Designing a minibinder against a Rhodospirillales response regulator

The surface this binder covers is largely greasy: a helix displaying leucine, isoleucine and methionine, with a glutamate toward either end, and beside it a loop bearing phenylalanine and proline. It belongs to a two-component response regulator from Rhodospirillales, possibly a single domain of that protein. All structures and outcomes here are model predictions, so experiments might show something different.

Target sequence: MAGPARIMVIEDEPLIAMGIQMMLEGLGHEVPAVVDCAADAVAAAARERFDLVLADVRLKGDEDGIHAVERILALQPVAVLFLTGNPDELRLRGFDHMPVLAKPFVPASLERALKRLLAPI

Starting binder, 80 residues: NLLEELDIELTPEEKELRKQLFPRFAKLYKKIGWSDEEFARRIVKAYTTLFGSDDPKERKRLERFFSKIAADFIEYVKKQ

Structure prediction before any mutation:
Amino acid sequence: MAGPARIMVIEDEPLIAMGIQMMLEGLGHEVPAVVDCAADAVAAAARERFDLVLADVRLKGDEDGIHAVERILALQPVAVLFLTGNPDELRLRGFDHMPVLAKPFVPASLERALKRLLAPI
Amino acid sequence: NLLEELDIELTPEEKELRKQLFPRFAKLYKKIGWSDEEFARRIVKAYTTLFGSDDPKERKRLERFFSKIAADFIEYVKKQ
Repeated sequence: MAGPARIMVIEDEPLIAMGIQMMLEGLGHEVPAVVDCAADAVAAAARERFDLVLADVRLKGDEDGIHAVERILALQPVAVLFLTGNPDELRLRGFDHMPVLAKPFVPASLERALKRLLAPI
Repeated sequence: NLLEELDIELTPEEKELRKQLFPRFAKLYKKIGWSDEEFARRIVKAYTTLFGSDDPKERKRLERFFSKIAADFIEYVKKQ
């Protein structure tokens, strides 16, 4: 079994971001970056490596979570899990092939998504 | 007894969650600058959004749990 993953959380609602961080840490993972905008997400990805980026699709500002993930993937290979209240937005942007977890979700759904995304092939 | 009606017996996992939440809430409260009422409302909204359930009874229980957590947290910070 793989060891703890290093996960970036991109979420602009601070209480939701904190709740996600707590769930990930409770599952045994590390969350070295919790960021609320695309620019800070890209800066974090330029400074260190991650095993997974967990990104809300909607963010305040000019760039959204899809923009952030595109820029991060240009800097490093990393697994991606999107969070969204509107999955159709991913489809319209051509990202419906990406793993997604709809909000609201039960914690077991997050655990299952992480196991699938982080499992060795 | 209204207080007993609001005191839902918590699972060990829920008691542990409350114990983990308060220090993190305190850090965020100190940093972010929302009013007490706004912070409390946002706790309930964020966590009932985050911890969804398709069982209406469980959704109601979670709402009551996070409402109590928010109220308890606001009382805690007022005493600081």

At the start, the binder's second helix lies against target P14, L15, M18 and M22. Its third helix runs from target E13 across L15 and G19 to F105, and the loop that follows reaches target M23 and P107. Every replacement is made in the binder, and each mutant is compared with the parent, meaning the best design up to that point.

1. Problem: R24, on the second helix, packs against target M18 and M22 and forms a salt bridge with target E25. Is the R24->F mutant a better binder than the parent? Solution: No, it is predicted to be a poorer one, and R24 stays. Phenylalanine still covers both methionines but offers the glutamate nothing. The lost polar contact is the likely cost.

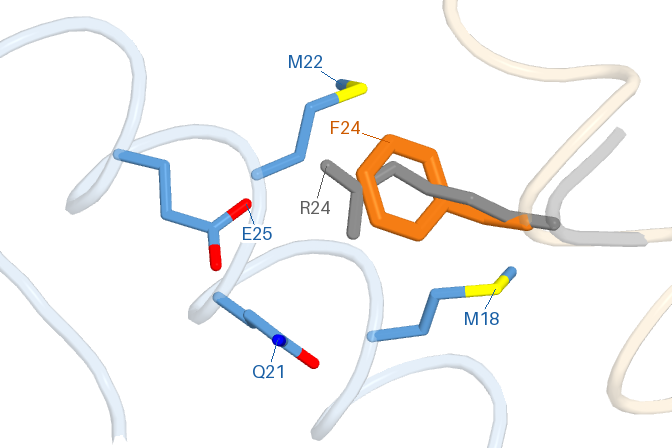
R24->F beside target M18, Q21, M22 and E25, with the old side chain gray, the new one orange and the target's residues blue. The close-ups each come from a single predicted structure, whose polar contacts are dashed; the text follows the consensus of the predictions, so the two can differ.

2. Problem: L28, a turn further along, rests on target P14 and L15. What verdict describes the effect of L28->K on binding? Solution: Decline, and the predicted decline is large. No reliable bound arrangement emerges, so L28 stays. Proline and leucine cannot compensate a charge, which probably makes lysine a poor neighbor for them.

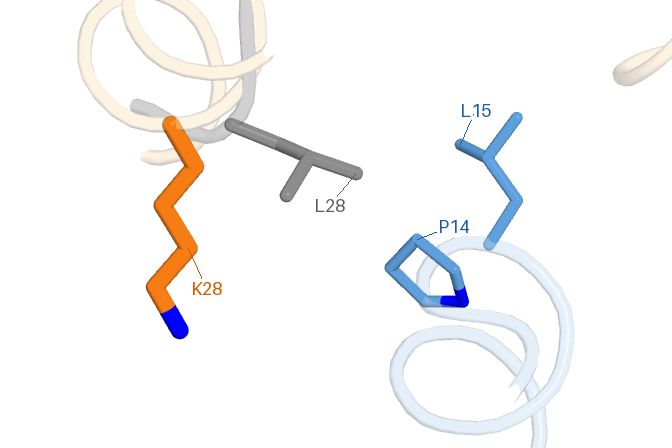
L28->K near target P14 and L15, with the mutant laid onto the parent's pose.

3. Problem: R24 and L28 make the contacts just described. Y47, on the third helix, packs on target L15 and G19 and hydrogen-bonds to their backbone, while loop residue G52 grazes target P104, F105 and V106. Should R24->I + L28->I + Y47->W + G52->K go forward into affinity maturation? Solution: No; the set is predicted to undermine binding severely. The mutant cannot be placed on the target with confidence. Isoleucine at 24 cannot form the salt bridge, and tryptophan and lysine add bulk, but their separate effects are unknown.

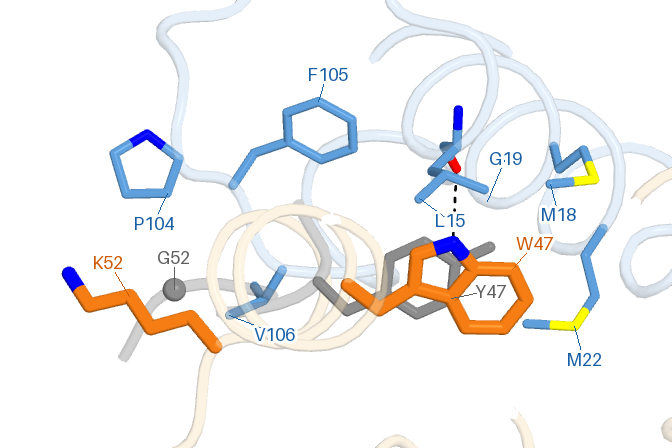
Y47->W and G52->K with target L15, M18, G19, M22, P104, F105 and V106.

4. Problem: Y47 lies against target L15 and G19, hydrogen-bonded to their backbone. True or false: the Y47->M mutant binds less tightly than the parent? Solution: False; it is predicted to bind more tightly and becomes the parent. M47 only brushes target L15 and M18. Elsewhere, binder L21 and L28 gain contact with target M18, while binder W34 loses target L15. A flexible side chain may let the helices settle better than the rigid ring does, apparently enough to outweigh the lost hydrogen bonding.

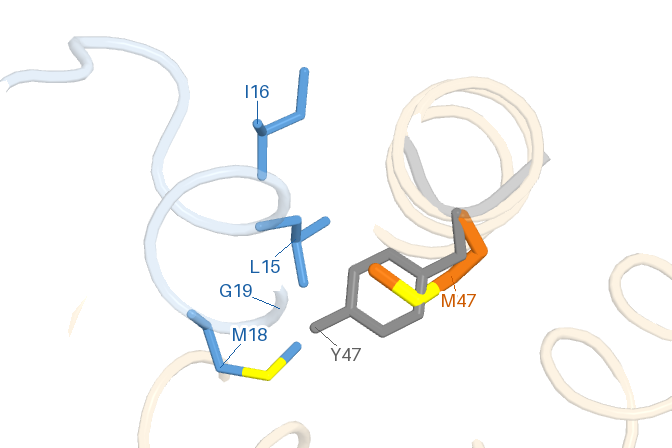
Y47->M with target L15, I16, M18 and G19.

5. Problem: R24 still spans target M18, M22 and E25, and its neighbor F25 packs on target L15 and M18. M47 lightly touches those last two, and G52 skims the target's P104 to V106 loop. Does R24->M + F25->I + M47->R + G52->N make a better binder? Solution: No, a far poorer one is predicted, and the parent stands. The binder docks differently, with M24 on target M23, V106 and P107, I25 on target M23, and neither R47 nor N52 in steady contact. The replacements together seem to spoil the original fit.

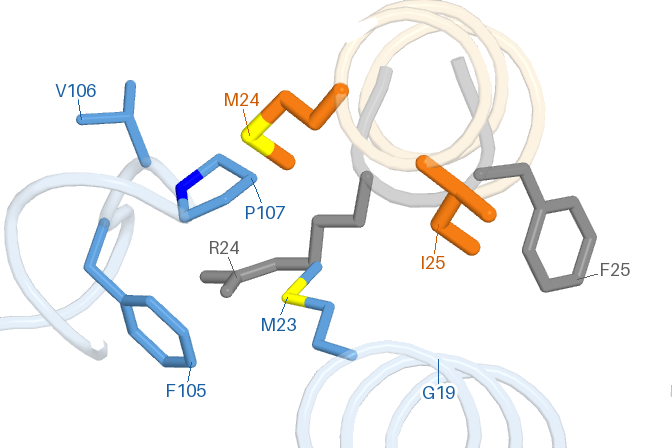
R24->M and F25->I with target G19, M23, F105, V106 and P107, the old binder laid onto the new pose.

6. Problem: On the second helix, L21 and R24 share target M18 and M22, and R24 also pairs with target E25. On the third, A46 sits against target L15 and I16, with M47 grazing target L15 and M18. What does L21->F + R24->Q + A46->K + M47->V do to binding? Solution: Decline, a steep one in the prediction, so none is kept. No dependable complex is found. A long, charged lysine in alanine's small space is one suspect among four.

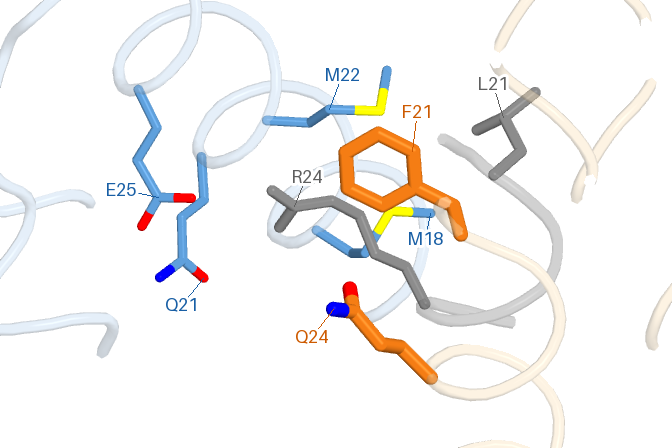
R24->Q and L21->F near target M18, Q21, M22 and E25, with the mutant laid onto the parent's pose.

7. Problem: Loop residue W34 touches target P14. I43 and A46 meet target L15, A46 also meets target I16, and loop residue F51 covers target M23 and P107. Should W34->I + I43->M + A46->L + F51->M be carried forward? Solution: No; it is expected to weaken binding greatly, and its position on the target is uncertain. All four new side chains are hydrophobic, which suggests that greasiness needs the proper shape as well. Two rings are gone and position 46 has grown, and any of these could matter.

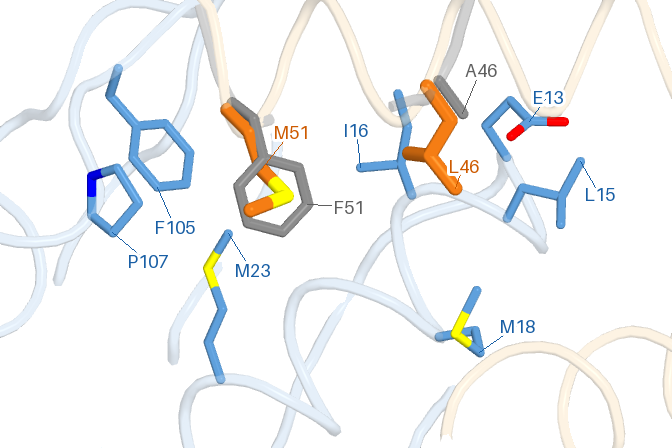
A46->L and F51->M near target E13, L15, I16, M18, M23, F105 and P107, with the mutant laid onto the parent's pose.

8. Problem: R24 contacts target M18, M22 and E25, A46 contacts target L15 and I16, and F51 contacts target M23 and P107. Loop residue S53 has no steady partner. True or false: R24->Y + A46->S + F51->Y + S53->A binds less tightly than the parent? Solution: False; tighter binding is predicted, and all four enter the parent. Y24 packs along target M18, Q21, M22 and E25 and hydrogen-bonds to E25. S46 keeps target L15 and adds a hydrogen bond to target E13. Y51 retains the old ring's contacts, and A53 brushes target P104. Binder W34 regains target L15, and binder M47 packs on target M18 as binder L21 leaves it. Hydroxyls reaching the glutamates plausibly help, though no single replacement can be credited.

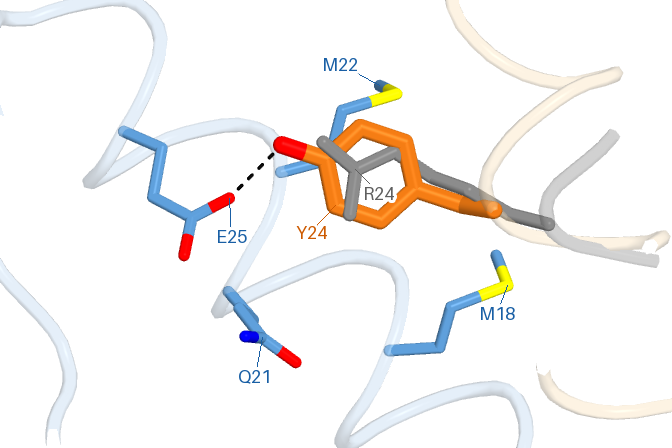
R24->Y with target M18, Q21, M22 and E25.

9. Problem: L21 lies on target M22, L28 on target P14 and L15, and I43 on target L15, while A53 just reaches target P104. Is L21->V + L28->H + I43->V + A53->K a better binder than the parent? Solution: No, it is predicted to be much poorer and is set aside. The valines keep their partners, H28 shifts to target L15 and M18, and K53 makes no lasting contact. Binder Q20 picks up target M22, but binder F25 loses target L15, T49 loses target I16, and S46 loses its bond to target E13. Shorter or more polar side chains may loosen the packing well beyond their own positions.

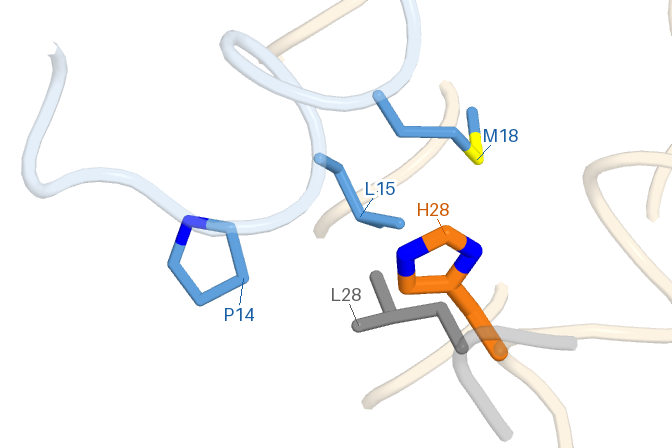
L28->H with target P14, L15 and M18.

10. Problem: L50, at the end of the third helix, packs against target G19, M23 and F105, and its backbone hydrogen-bonds to that of F105. Which verdict sums up the effect of L50->Q? Solution: Decline, predicted to be severe, with no trustworthy docking. L50 stays. Glutamine could offer the same backbone bond, so the side chain is the likely trouble: a polar amide suits this nonpolar hollow poorly.

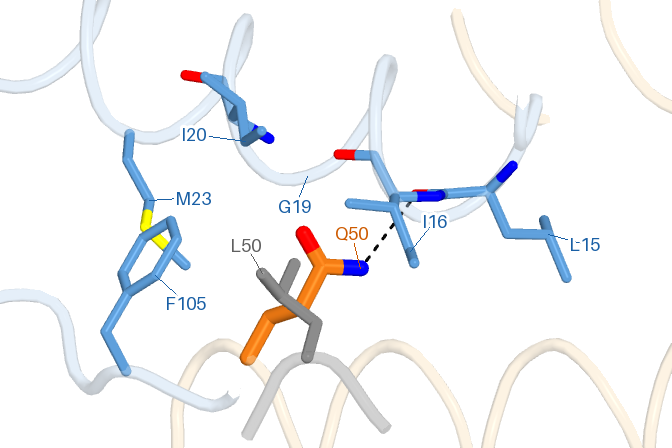
L50->Q with target L15, I16, G19, I20, M23 and F105.

11. Problem: T48, on the third helix, makes no steady contact with the target. Should T48->L go into the next round? Solution: Yes; it is predicted to boost binding and joins the parent. L48 itself scarcely reaches target P104. However, binder L50 gains packing on target I20 and binder G52 forms a backbone hydrogen bond with target F105, while binder M47 loses target M18. The benefit looks indirect. Leucine favors a helix more than threonine does and may position the helix end and following loop better.

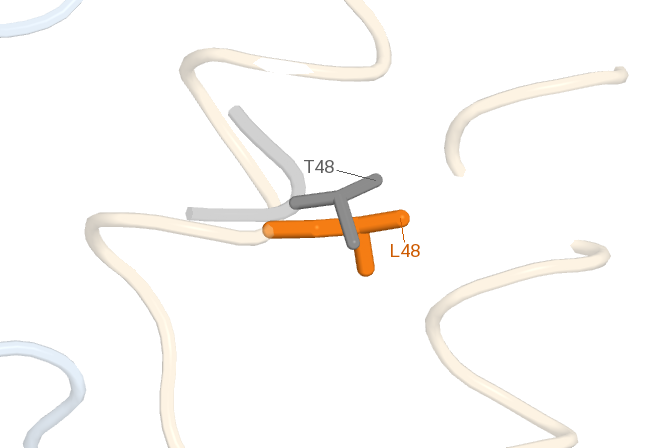
T48->L, with no target residue close enough to be drawn.

12. Problem: F25 packs on target L15 and M18, L28 on target P14 and L15, and L50 on target G19, I20, M23 and F105. R42, on the third helix, forms a salt bridge with target E13. True or false: F25->R + L28->A + R42->E + L50->F binds less tightly than the parent? Solution: True, far less tightly by prediction, so the parent is unchanged. No convincing pose appears. Glutamate at 42 would face a like charge and arginine at 25 a greasy patch, but neither is tested alone.

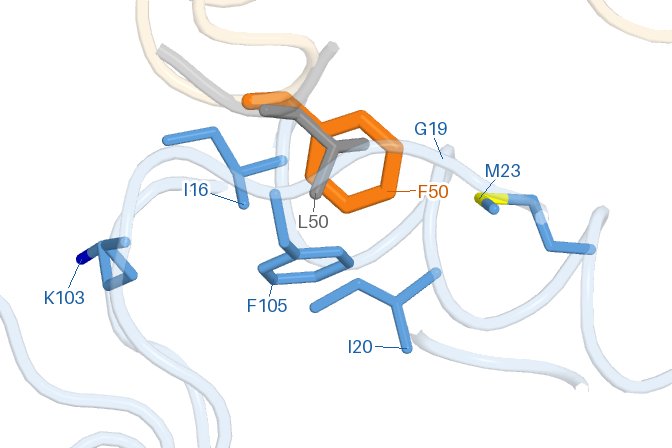
L50->F with target I16, G19, I20, M23, K103 and F105.

13. Problem: M47 now packs against target L15. Does M47->N give a better binder? Solution: No, the prediction is a far poorer one that lacks a reliable placement, and M47 stays. Since methionine improves on tyrosine here, the earlier gain is unlikely to come just from shrinking the side chain. The position seems to favor a flexible nonpolar chain, whereas asparagine is short, polar and ill suited to helices.

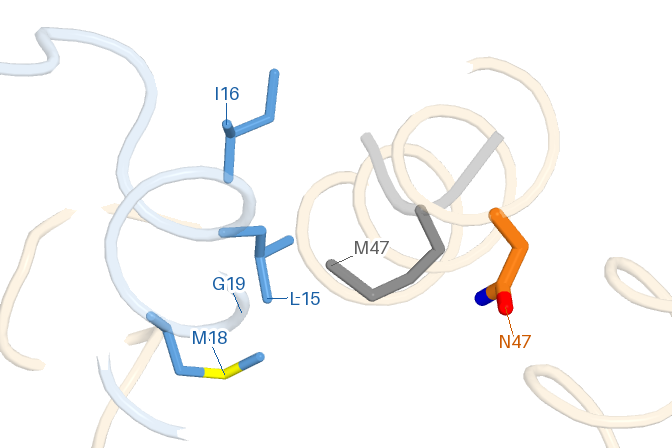
M47->N near target L15, I16, M18 and G19, with the mutant laid onto the parent's pose.

14. Problem: D7, on the first helix, has no steady contact with the target. What word best describes the effect of D7->G on binding? Solution: Decline is the prediction, so D7 remains. G7 makes no steady contact either, yet binder G52 loses its backbone bond to target F105. Glycine may loosen the first helix, but the contacts do not explain this distant effect.

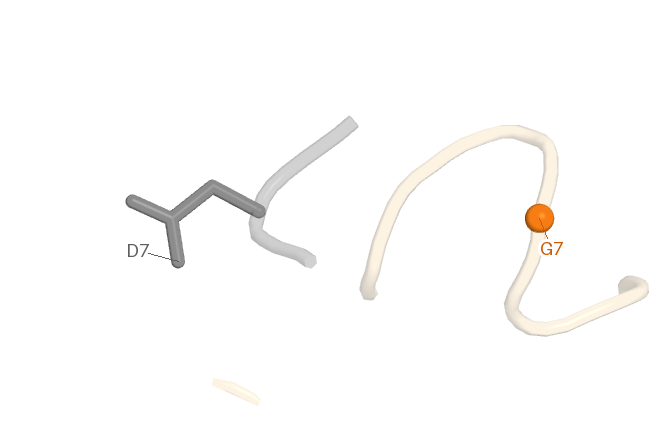
D7->G, with the old binder laid onto the new pose and no target residue close enough to be drawn.

15. Problem: Y24 covers target M18 and M22 and hydrogen-bonds to target E25. Does Y24->F deserve a place in affinity maturation? Solution: No; it is predicted to undermine binding. F24 keeps both methionines, and binder L28 gains target M18, but the bond to E25 disappears. Only a hydroxyl separates these two designs. Phenylalanine has now fallen behind both arginine and tyrosine, which suggests that position 24 needs a polar tip for the glutamate.

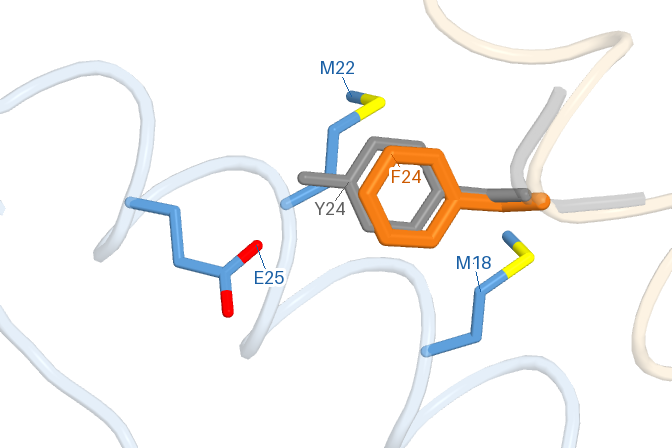
Y24->F with target M18, M22 and E25.

16. Problem: W34 rests on target P14 and L15, and F39, on the third helix, grazes target L15. S46 hydrogen-bonds to target E13 and packs on target L15 and I16, while Y51 covers target M23 and P107. True or false: W34->V + F39->Y + S46->Q + Y51->D binds less tightly? Solution: True; binding is predicted to be much weaker, with no clear pose, and the set is dropped. Lost rings at 34 and 51, a charge on a nonpolar patch and crowding at 46 could each contribute.

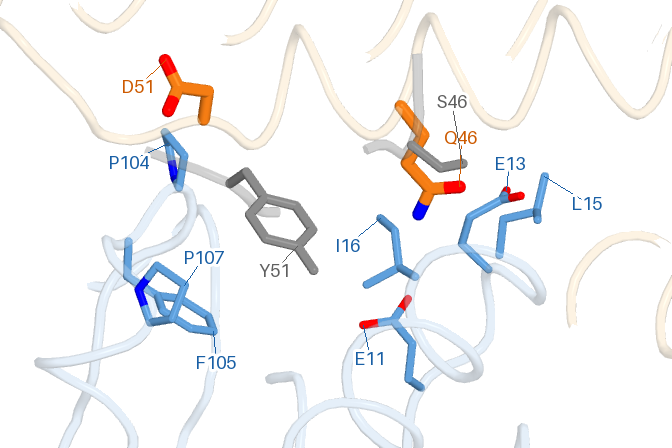
S46->Q and Y51->D near target E11, E13, L15, I16, P104, F105 and P107, with the mutant laid onto the parent's pose.

17. Problem: S67, on the fourth helix, has no lasting contact with the target. Is the S67->N mutant a better binder than the parent? Solution: No, the two are predicted to be on par, and the parent is retained. N67 also makes no steady contact. Exchanging small polar residues away from the interface probably changes little.

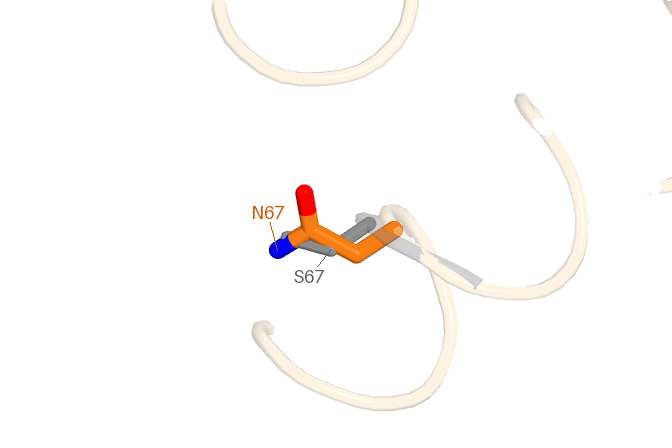
S67->N, with no target residue near enough to be drawn.

18. Problem: On the second helix, L17 grazes target M22, F25 packs on target L15 and M18, and L28 on target P14 and L15. L50 lies among target G19, I20, M23 and F105. What follows from L17->N + F25->N + L28->F + L50->A? Solution: Decline, predicted to be large, so the parent holds. The complex cannot be modelled with confidence. Asparagine at 25 and alanine at 50 would strip nonpolar packing from both contacting helices, although the blame cannot be apportioned.

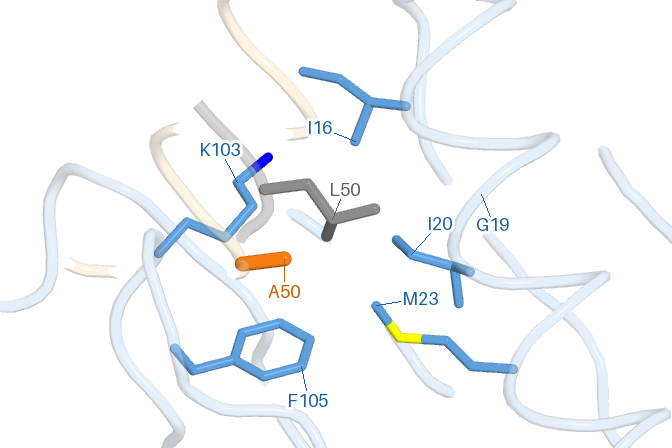
L50->A near target I16, G19, I20, M23, K103 and F105, with the mutant laid onto the parent's pose.

19. Problem: S46 sits against target L15 and I16 and hydrogen-bonds to target E13. Should S46->I be taken forward? Solution: No; it is predicted to damage binding badly, leaving no credible pose. Isoleucine removes the hydroxyl and adds branched bulk. Alanine also lacks a hydroxyl yet is accommodated in earlier parents, so crowding is the likelier cause. That fits the poor showing of the mutants carrying lysine, leucine or glutamine here.

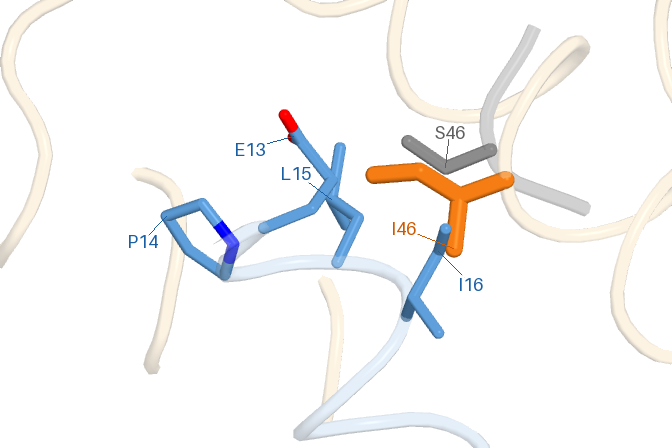
S46->I near target E13, P14, L15 and I16, with the mutant laid onto the parent's pose.

The best design overall is the one reached with mutant 11. It differs from the start by R24->Y + A46->S + Y47->M + T48->L + F51->Y + S53->A, is predicted to bind far better, and has a confidently modelled interface.

Final binder: NLLEELDIELTPEEKELRKQLFPYFAKLYKKIGWSDEEFARRIVKSMLTLYGADDPKERKRLERFFSKIAADFIEYVKKQ

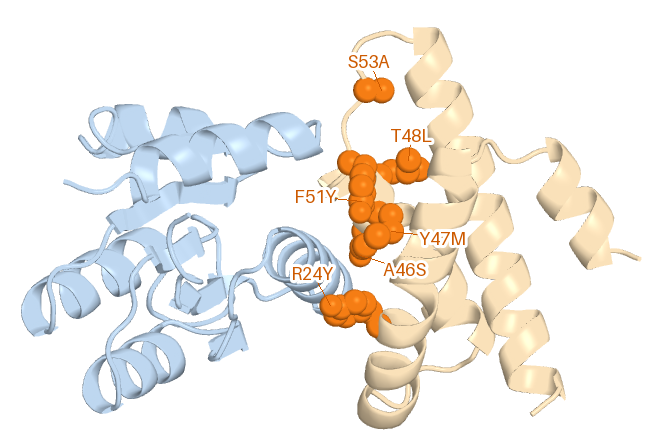
The whole final complex, with the target pale blue, the binder pale orange and the side chains that differ from the start as orange spheres.

What does this target want from a binder? The predictions favor a close-fitting nonpolar center. Binder F25, L28, I32, W34, I43 and M47 surround target P14, L15 and M18, while binder L21 covers target M22 and T49 meets target I16. Binder L50 fills the hollow among target G19, I20, M23 and F105, and a ring at binder 51 covers target M23 and P107. Single replacements support leucine at 28 and 50 and methionine at 47; the case for the others rests on contacts and combined changes.

At the edges, the predictions favor polar partners for the target's glutamates: binder Y24 for E25, and binder R42 and a small S46 for E13. They also favor leucine at binder 48, which accompanies a backbone bond from binder G52 to target F105 beside the one from L50. They weigh against lysine at binder 28, polar amides at 47 or 50, bulk at 46, a ring without a polar tip at 24, and glycine at 7, even though that position makes no steady contact with the target.